Scientist: Which molecules are we discussing? I have the target as the DUF951 domain-containing protein: MTGPQKFYLGDIVRMRKTHPCGSDRWEVLRVGMDFRIRCLGCGHLVMMPRRKFERAVRQVLGGPNRPPAEDTGTPAGAGS
The binder is an antibody Fv, a heavy and a light variable domain, and it starts as: VH: EVQLQESGPSLVKPSQTLSLTCSVTGDSIIANSLSWIRKFPGNKLEYMGYITYDGNTAYHPSLKSRISITRDTSKNQHYLQLSSVTTEDTATYYCANGPLYYWGEGTLVTVSA VL: DIVLTQSPATLSVTPGDSVSLSCRASQSIIDLLHWYQQKSHESPRLLIKYADESISGIPSRFSGSGSGTDFTLSINSVETEDFGMYFCQQNLKTVPTFGGGTKLEIK

Modelled complex:
Amino acid sequence: MTGPQKFYLGDIVRMRKTHPCGSDRWEVLRVGMDFRIRCLGCGHLVMMPRRKFERAVRQVLGGPNRPPAEDTGTPAGAGS
Amino acid sequence: EVQLQESGPSLVKPSQTLSLTCSVTGDSIIANSLSWIRKFPGNKLEYMGYITYDGNTAYHPSLKSRISITRDTSKNQHYLQLSSVTTEDTATYYCANGPLYYWGEGTLVTVSA
Amino acid sequence: DIVLTQSPATLSVTPGDSVSLSCRASQSIIDLLHWYQQKSHESPRLLIKYADESISGIPSRFSGSGSGTDFTLSINSVETEDFGMYFCQQNLKTVPTFGGGTKLEIK
């Protein structure tokens, strides 16, 4: 429950639903009003509106184009 | 339940095309994506390429000029073709589903004059 | 191109020992690292997915850890059935790659 979430090309996300192939990790291939994503298990390409994508994402796991995390006073519960 | 089985010749001569079939049985809905992997003498694995759920292919760069992965969804079969083989292509060849949870038994292919 | 470097190349142990196998990636692969076991004359078997997620039917003595570039497969109290090859594999890039493998053998 924070401010607007940013997504970047190459982001790896965990989706709330498991794809029928058994994987829930997806790569973001297009960012904008529509998102293109690829299942990392079976390669399936899906295109969906930004709002639908934002509702479907459980967690952003990382990505090559994400800004570095800056931290002075990060809450202790952040794990790693 | 998904089951995979490789079939094809066990001996191929240099310069010929190696052709293998992977037959998929069980729940065929998830059988639309398939990977080919080979194990060389000396216990090294190489991911050769795959065909995606949507029918798109991707290949290891070193094989791109010689490899073809195709499928026939009406038969639940996938095909590997590797052209212009040399003795360096001697390996055990495996097929596996997209995320590599299920593997075939593998088939040894020897390339020898 | 993502290179996975496994170490040691060979690990000789007595049944009952606990061991750790290393896999290092040439660049961050987040958690997209998977571990496989291959015994003689068998197909590879998935042990751990996404660095640390357990697989149904795999004995609990197998566990995984790590993220980014450094990953570990741990085997607590090795059993005689565990001897064989162990491979790591990444699927961050379009064409996945395997590590060179670690041979676990009886001392």

Colleague: Every structure and every binding outcome here comes from computation; nothing was measured. I prefix binder residues H: or L:, while target residues carry no prefix. Numbering runs sequentially along each chain. The site combines strands with the loops P20–D24 and L40–C42, plus G63 and P64. It offers arginines (R14, R25, R38), greasy patches around I12 and L61, and a stretch at C42, G43 and H44. In the starting model the heavy chain covers that stretch and the C21–G22 loop, while the light chain covers I12, R25 and L40. That design is the first template, and each substitution is judged against the current one.

Scientist: First, H:S33D + L:E53P. H:S33 rests against C42, and L:E53 forms a salt bridge with R25. Is this design worse at binding than the template?

Colleague: Yes, far worse by prediction, so the template stays. Neither new residue is placed with confidence. Proline has no charge to offer R25, which may contribute, but the pair can't be separated.

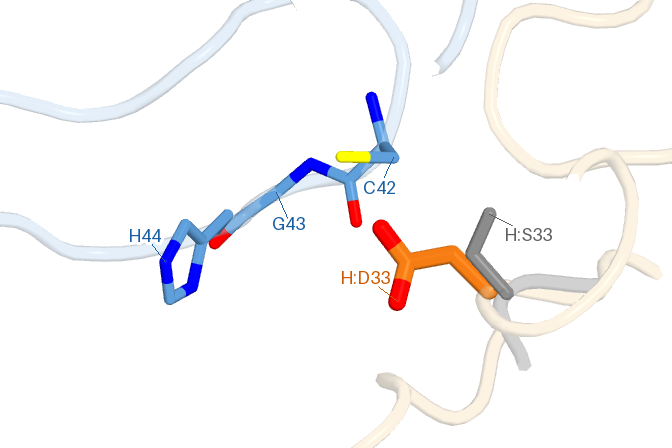
H:S33D, with the variant laid onto the earlier design's pose; old side chain gray, new one orange, target residues C42, G43 and H44 blue. In every panel, a dashed line is a polar contact in that particular model; the discussion ignores those that don't recur across predictions.

Scientist: Next, H:L34I + L:Y50H. H:L34 has no steady target contact; L:Y50 hydrogen-bonds to S23 and lies against R25. True or false: the binder no longer binds as well as the template?

Colleague: False; it is predicted to bind better, and both substitutions carry forward. L:H50 keeps R25 but gives up S23, H:I34 still touches nothing steadily, and H:I29 now reaches P20. The contacts don't show which change matters.

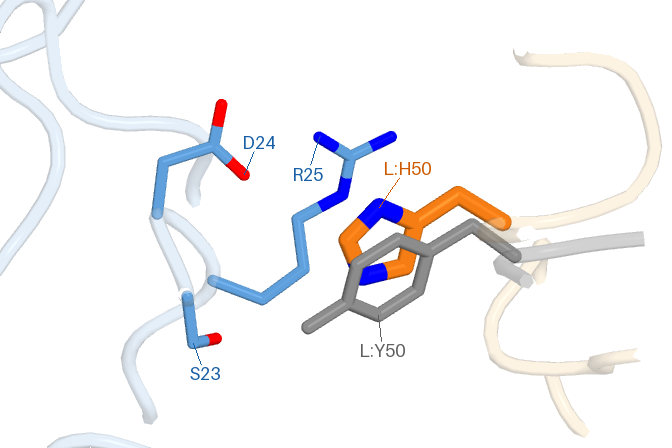
L:Y50H beside target residues S23, D24 and R25.

Scientist: On that template, H:Y50Q. The tyrosine only grazes R38, C42 and G43. Affinity-enhancing, affinity-reducing or affinity-neutral?

Colleague: Affinity-enhancing, as predicted, and this one stands alone, so the credit is its own. H:Q50 joins the template. It makes only light contact with C42, so the contacts don't explain the gain.

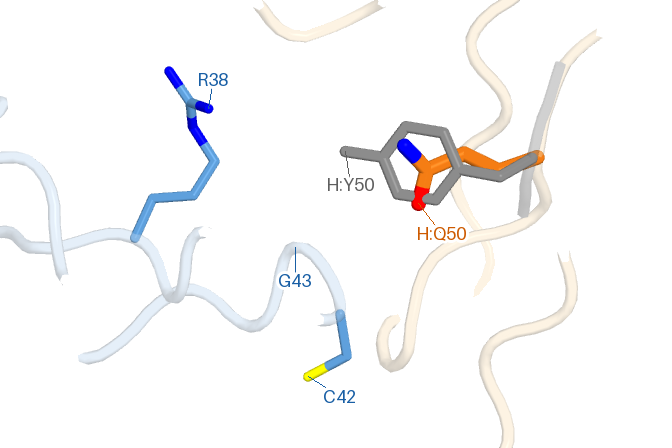
H:Y50Q near target residues R38, C42 and G43.

Scientist: Now L:I30N. The isoleucine sits against I12, L61 and G62. Would the substitution disrupt binding?

Colleague: Yes, predicted binding is weaker, and L:I30 stays. Asparagine only skims I12, L61, G62 and G63. Probably a small polar side chain is a poor partner for this greasy patch.

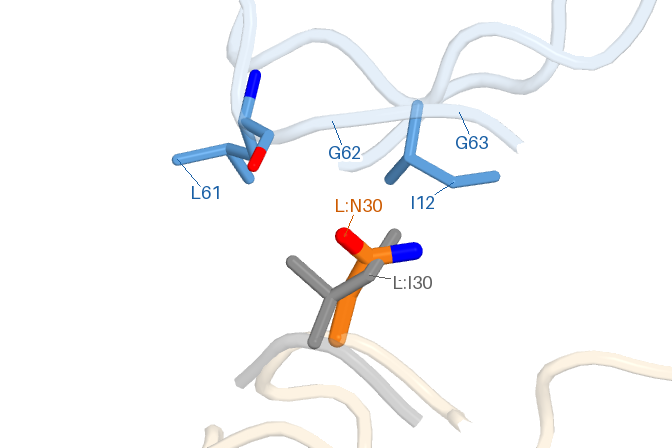
L:I30N over target residues I12, L61, G62 and G63.

Scientist: What about H:I30R, where the isoleucine makes no steady contact? Characterise the outcome.

Colleague: Unchanged binding, by prediction, so the template remains. The arginine reaches P20 and C21 only lightly, which fits a neutral result.

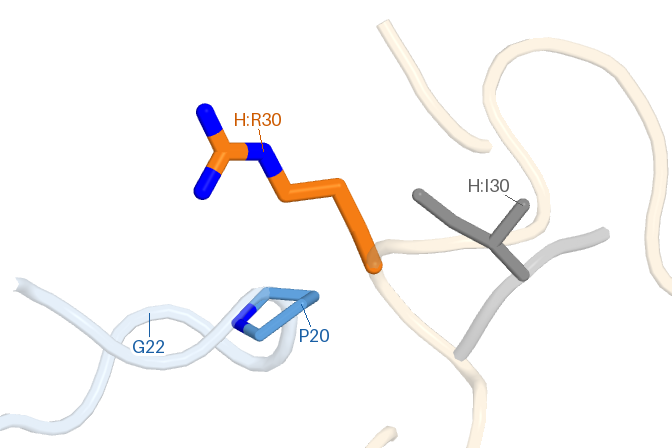
H:I30R near target residues P20 and G22, with the old binder laid onto the new pose.

Scientist: Then H:P99S + L:H50K. H:P99 nestles against C21 and G41, and L:H50 against R25. Is this design worse than the template?

Colleague: Yes, predicted to be far worse, and neither change is kept. Both new residues lack a confident position. A lysine facing R25 would bring like charges together, a plausible cost, though the loss of H:P99 could matter as much.

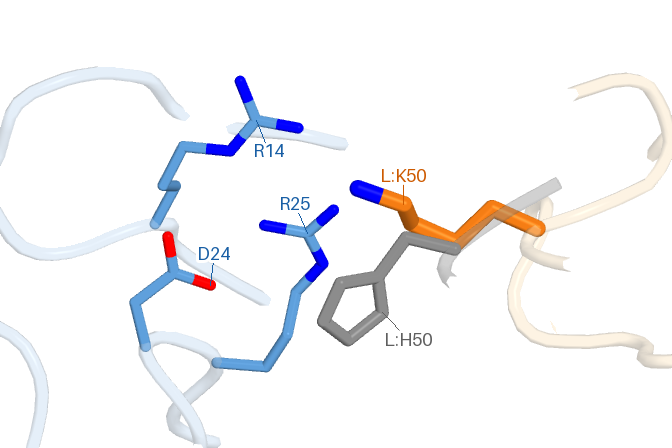
L:H50K beside target residues R14, D24 and R25.

Scientist: H:G98L + L:H50Y puts the tyrosine back. H:G98 just grazes G41 and C42; L:H50 lies along R25. True or false: it no longer binds as well as the template?

Colleague: True, it is predicted to bind less well, and the template holds. L:Y50 regains S23 and keeps R25, H:L98 covers C42, H:Y101 bonds to the backbone of G22, and L:E53 pairs with R14. But H:S33 and H:Y53 lose their hold on C42. Perhaps the bulkier leucine crowds them out; the pairing leaves that open.

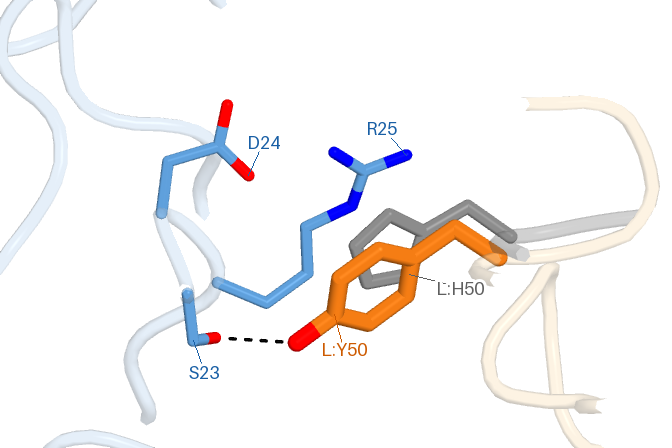
L:H50Y beside target residues S23, D24 and R25.

Scientist: Categorise H:Y53S. The tyrosine shares a backbone-to-backbone hydrogen bond with C42 and covers C42 and H44.

Colleague: Affinity-neutral in the prediction, so H:Y53 stays in the template. Serine keeps the backbone bond and the C42 contact and loses only H44. The large aromatic ring seems dispensable here.

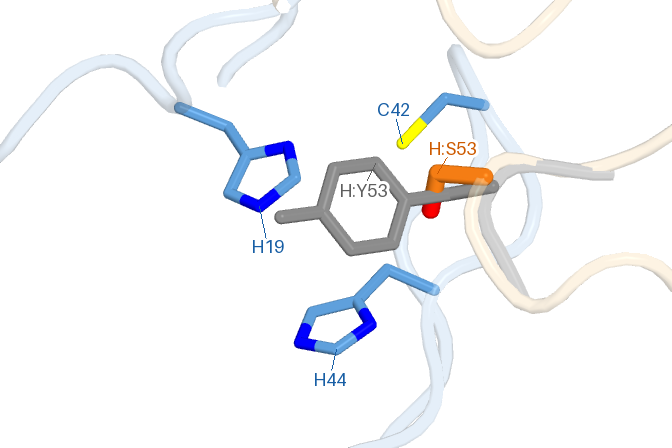
H:Y53S near target residues H19, C42 and H44.

Scientist: H:Y53P + L:I30Y, then. H:Y53 has the contacts you just described, and L:I30 still sits on I12, L61 and G62. Would this disrupt binding?

Colleague: No, it is predicted to enhance binding, and both substitutions enter the template. H:P53 keeps C42 and H44 without the backbone bond. L:Y30 covers I12, G62 and G63 and bonds to the backbone of G63. The backbone of L:L92 now bonds to R38, while H:S33 no longer rests against C42. Tyrosine's mix of ring and hydroxyl may suit this patch, but the credit is shared.

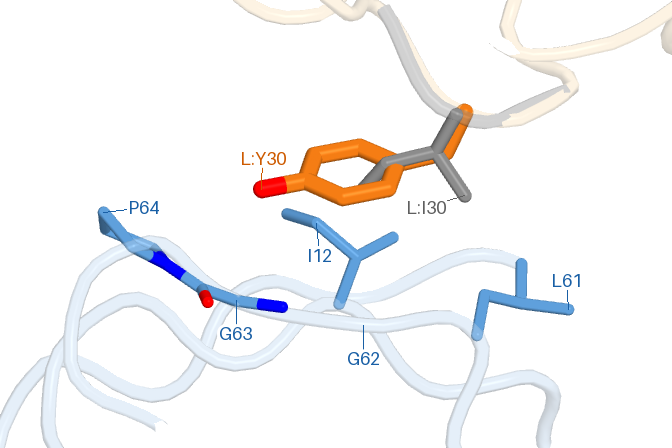
L:I30Y over target residues I12, L61, G62, G63 and P64.

Scientist: With those in place, H:Q50F + H:T52L. H:Q50 skims C42 and G43; H:T52 rests on G43. Characterise the outcome.

Colleague: Severely impaired binding, by prediction; the template is unchanged. H:L52 still meets G43, but H:F50 finds no steady contact. H:P53 lets go of C42 and H44, and H:D54 loses its hydrogen bond to H44. The added bulk may push these neighbours aside.

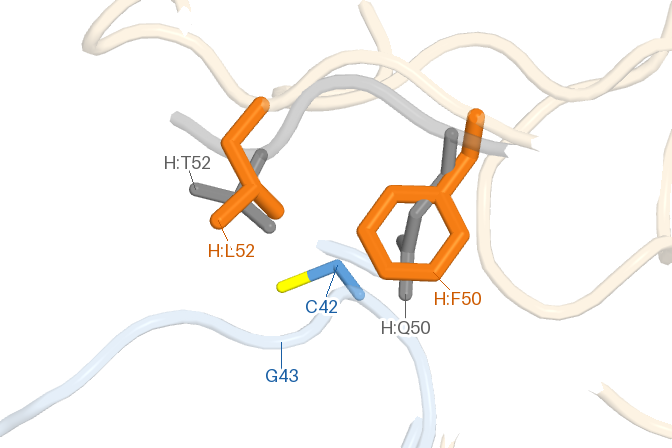
H:T52L and H:Q50F near target residues C42 and G43.

Scientist: H:T52A + L:D31N goes the smaller way. H:T52 rests on G43, and L:D31 forms a salt bridge with R25. Is it worse than the template?

Colleague: Yes, far worse as predicted, so neither is adopted. H:A52 still meets G43, and H:Q50 gains C42 and the backbone of G41. However, H:D54 loses its contacts with H44 and L45, and L:N31 only brushes R25 and L61. Asparagine has no charge for a salt bridge, a likely part of the loss.

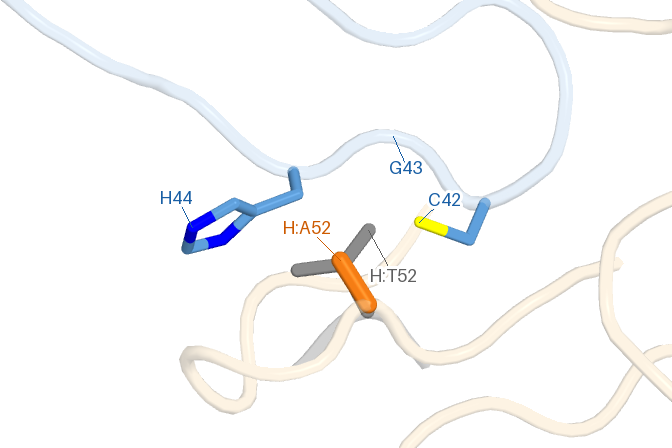
H:T52A near target residues C42, G43 and H44.

Scientist: H:G98R + L:Y30I. H:G98 grazes G41 and C42; L:Y30 covers I12, G62 and G63 and bonds to G63's backbone. True or false: it no longer binds as well as the template?

Colleague: True, and the predicted loss is large; the template stands. H:R98 gains C42 and the backbone of G41, and L:K49 reaches the backbone of G22. L:I30 returns to I12, L61 and G62 but has no hydroxyl to bond with G63. R38 also loses L:L92 and L:T94. New contacts evidently don't guarantee a better prediction.

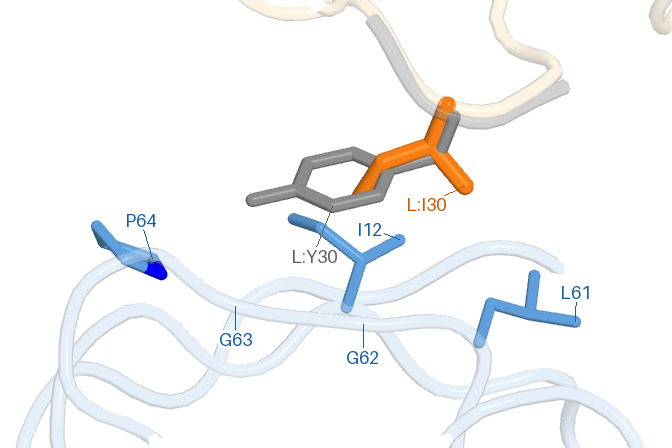
L:Y30I over target residues I12, L61, G62, G63 and P64.

Scientist: Categorise L:L32M + L:L92F. L:L32 fills in against I12, R25 and L40; L:L92 meets I12, and its backbone bonds to R38.

Colleague: Affinity-reducing, strongly so in the prediction, and the leucines remain. L:M32 keeps R25 and L40 but loses I12. L:F92 keeps I12 but loses the bond to R38. Both stay greasy, so the change of side-chain shape may be what hurts.

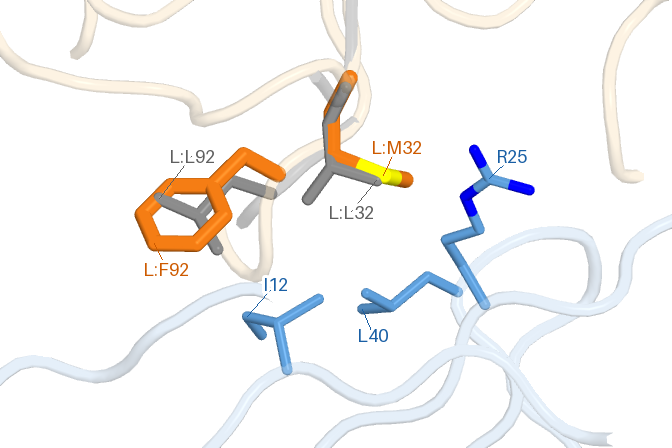
L:L32M and L:L92F around target residues I12, R25 and L40.

Scientist: Would H:P53K + L:H50Y disrupt binding? H:P53 touches C42 and H44, and L:H50 touches R25.

Colleague: Yes, predicted binding is weaker, and the template keeps proline and histidine. H:K53 holds only H44. L:Y50 again bonds to S23 and lies on R25, L:E53 gains R14, and H:S33 rests on C42, yet L:L92 loses R38. The contacts are mixed and don't settle the cause.

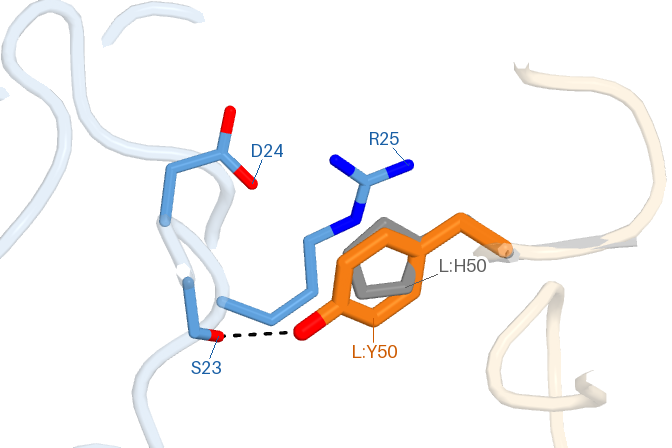
L:H50Y beside target residues S23, D24 and R25.

Scientist: H:P53V + H:G98K: the proline covers C42 and H44, the glycine barely meets G41 and C42. Characterise the outcome.

Colleague: Impaired binding, by prediction, so neither is carried forward. H:V53 keeps H44 but not C42, H:K98 settles on nothing, and L:T94 leaves R38. The lost C42 contact may contribute, though the two changes are not separated.

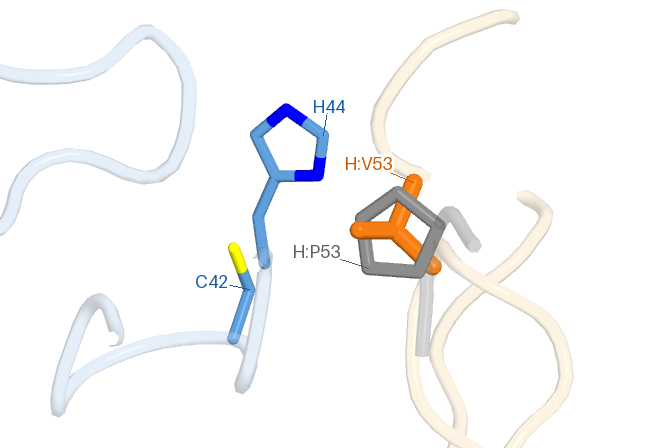
H:P53V near target residues C42 and H44.

Scientist: H:N56F + L:E53Q. H:N56 touches L45 lightly, and L:E53 has its salt bridge with R25. Is this worse than the template?

Colleague: Yes, predicted to be worse, and the template is kept. H:F56 does no more at L45 than asparagine did, and L:Q53 only skims R14 and R25. H:S33 gains contact with C42, but L:L92 loses R38. Glutamine is neutral, so losing the charge pairing is a reasonable suspect.

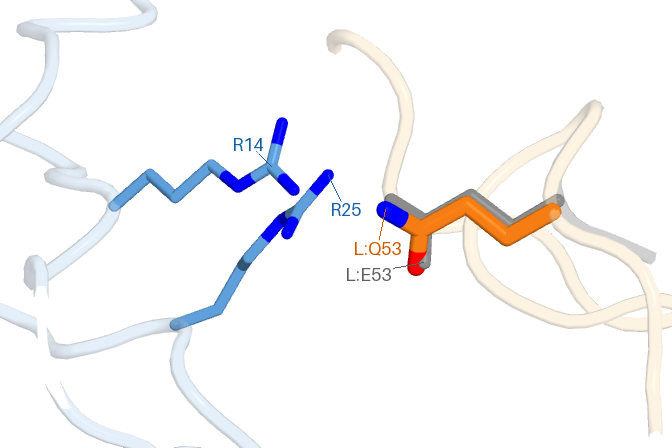
L:E53Q beside target residues R14 and R25.

Scientist: H:S33F + H:P53M. In this template H:S33 hydrogen-bonds to the backbone of C42, and H:P53 covers C42 and H44. True or false: the binder no longer binds as well?

Colleague: True, it is predicted to bind less well, and both originals stay. H:F33 spreads over C21 and C42, but its side chain cannot hydrogen-bond. H:M53 finds no steady partner, H:D54 no longer rests against H44, and L:T94 leaves R38. The lost polar contact may matter, but the blame is shared.

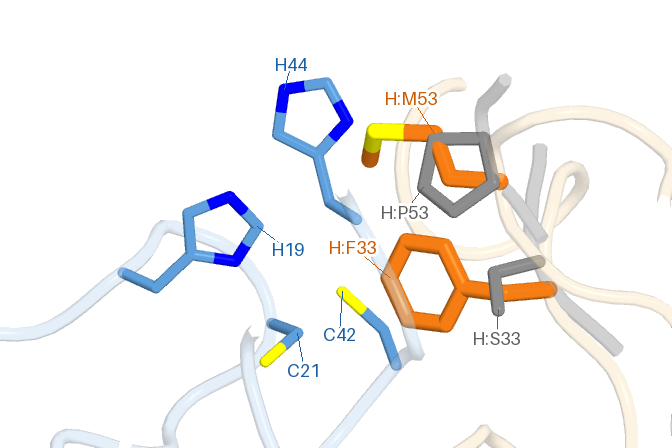
H:S33F and H:P53M near target residues H19, C21, C42 and H44.

Scientist: Categorise L:D31L + L:L92F. L:D31 pairs with R25; L:L92 meets I12 and bonds to R38 through its backbone.

Colleague: Affinity-reducing, with a large predicted drop, so the template stands. Neither new side chain has a trustworthy position. Leucine cannot replace aspartate's charge opposite R25, a likely contributor.

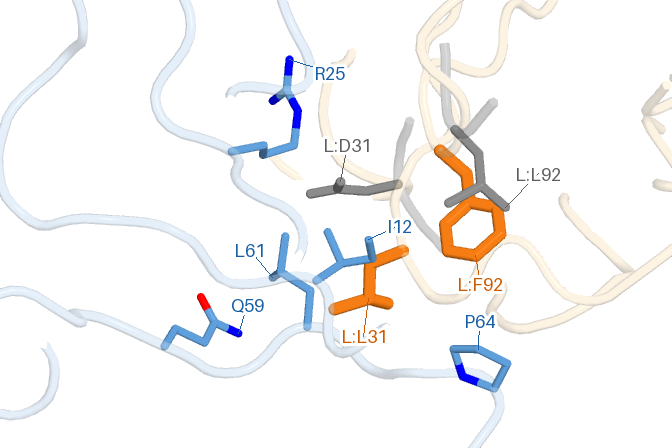
L:L92F and L:D31L near target residues I12, R25, Q59, L61 and P64.

Scientist: So which design finishes on top?

Colleague: The template carrying H:L34I + H:Y50Q + H:Y53P and L:I30Y + L:Y50H. It is predicted to bind far better than the start, with a confidently modelled interface: VH: EVQLQESGPSLVKPSQTLSLTCSVTGDSIIANSISWIRKFPGNKLEYMGQITPDGNTAYHPSLKSRISITRDTSKNQHYLQLSSVTTEDTATYYCANGPLYYWGEGTLVTVSA VL: DIVLTQSPATLSVTPGDSVSLSCRASQSIYDLLHWYQQKSHESPRLLIKHADESISGIPSRFSGSGSGTDFTLSINSVETEDFGMYFCQQNLKTVPTFGGGTKLEIK

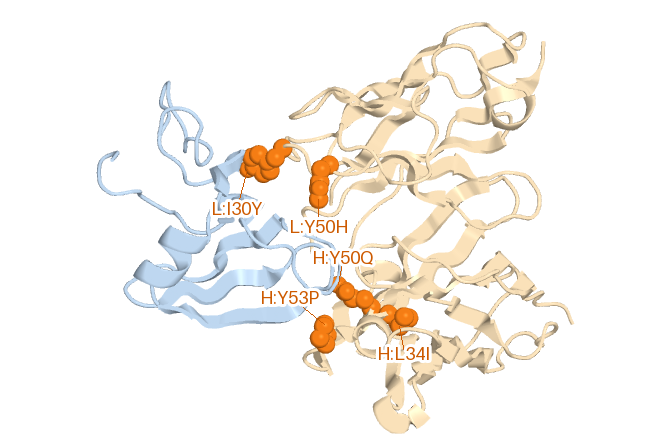
The whole final complex, target pale blue and binder pale orange, with side chains that differ from the start as orange spheres.

Scientist: What does this target want from a binder?

Colleague: The predictions favor acids facing R25: L:D31 and L:E53. Every design that removed either charge scored worse, though always alongside another change. L:50 favors histidine; lysine and a return to tyrosine fared worse, again in pairs. At L:30, tyrosine looks best over I12 and G63, and asparagine is a poor choice even alone. Leucine is favored at L:32 and L:92.

On the heavy chain, H:Q50 is preferred to tyrosine, on its own evidence. Compact H:P53 suits C42 and H44; serine merely matched the earlier tyrosine, while lysine, valine and methionine appeared only in weaker pairs. Similar, less certain evidence favors small, polar H:S33, H:T52, H:P99, and glycine at H:98. H:D54, H:Y101 and L:N91 also make modelled contacts, but were never varied. What to avoid, by these predictions, is losing negative charge near R25, adding positive charge there, or adding bulk around C42 and G43 merely to gain contacts.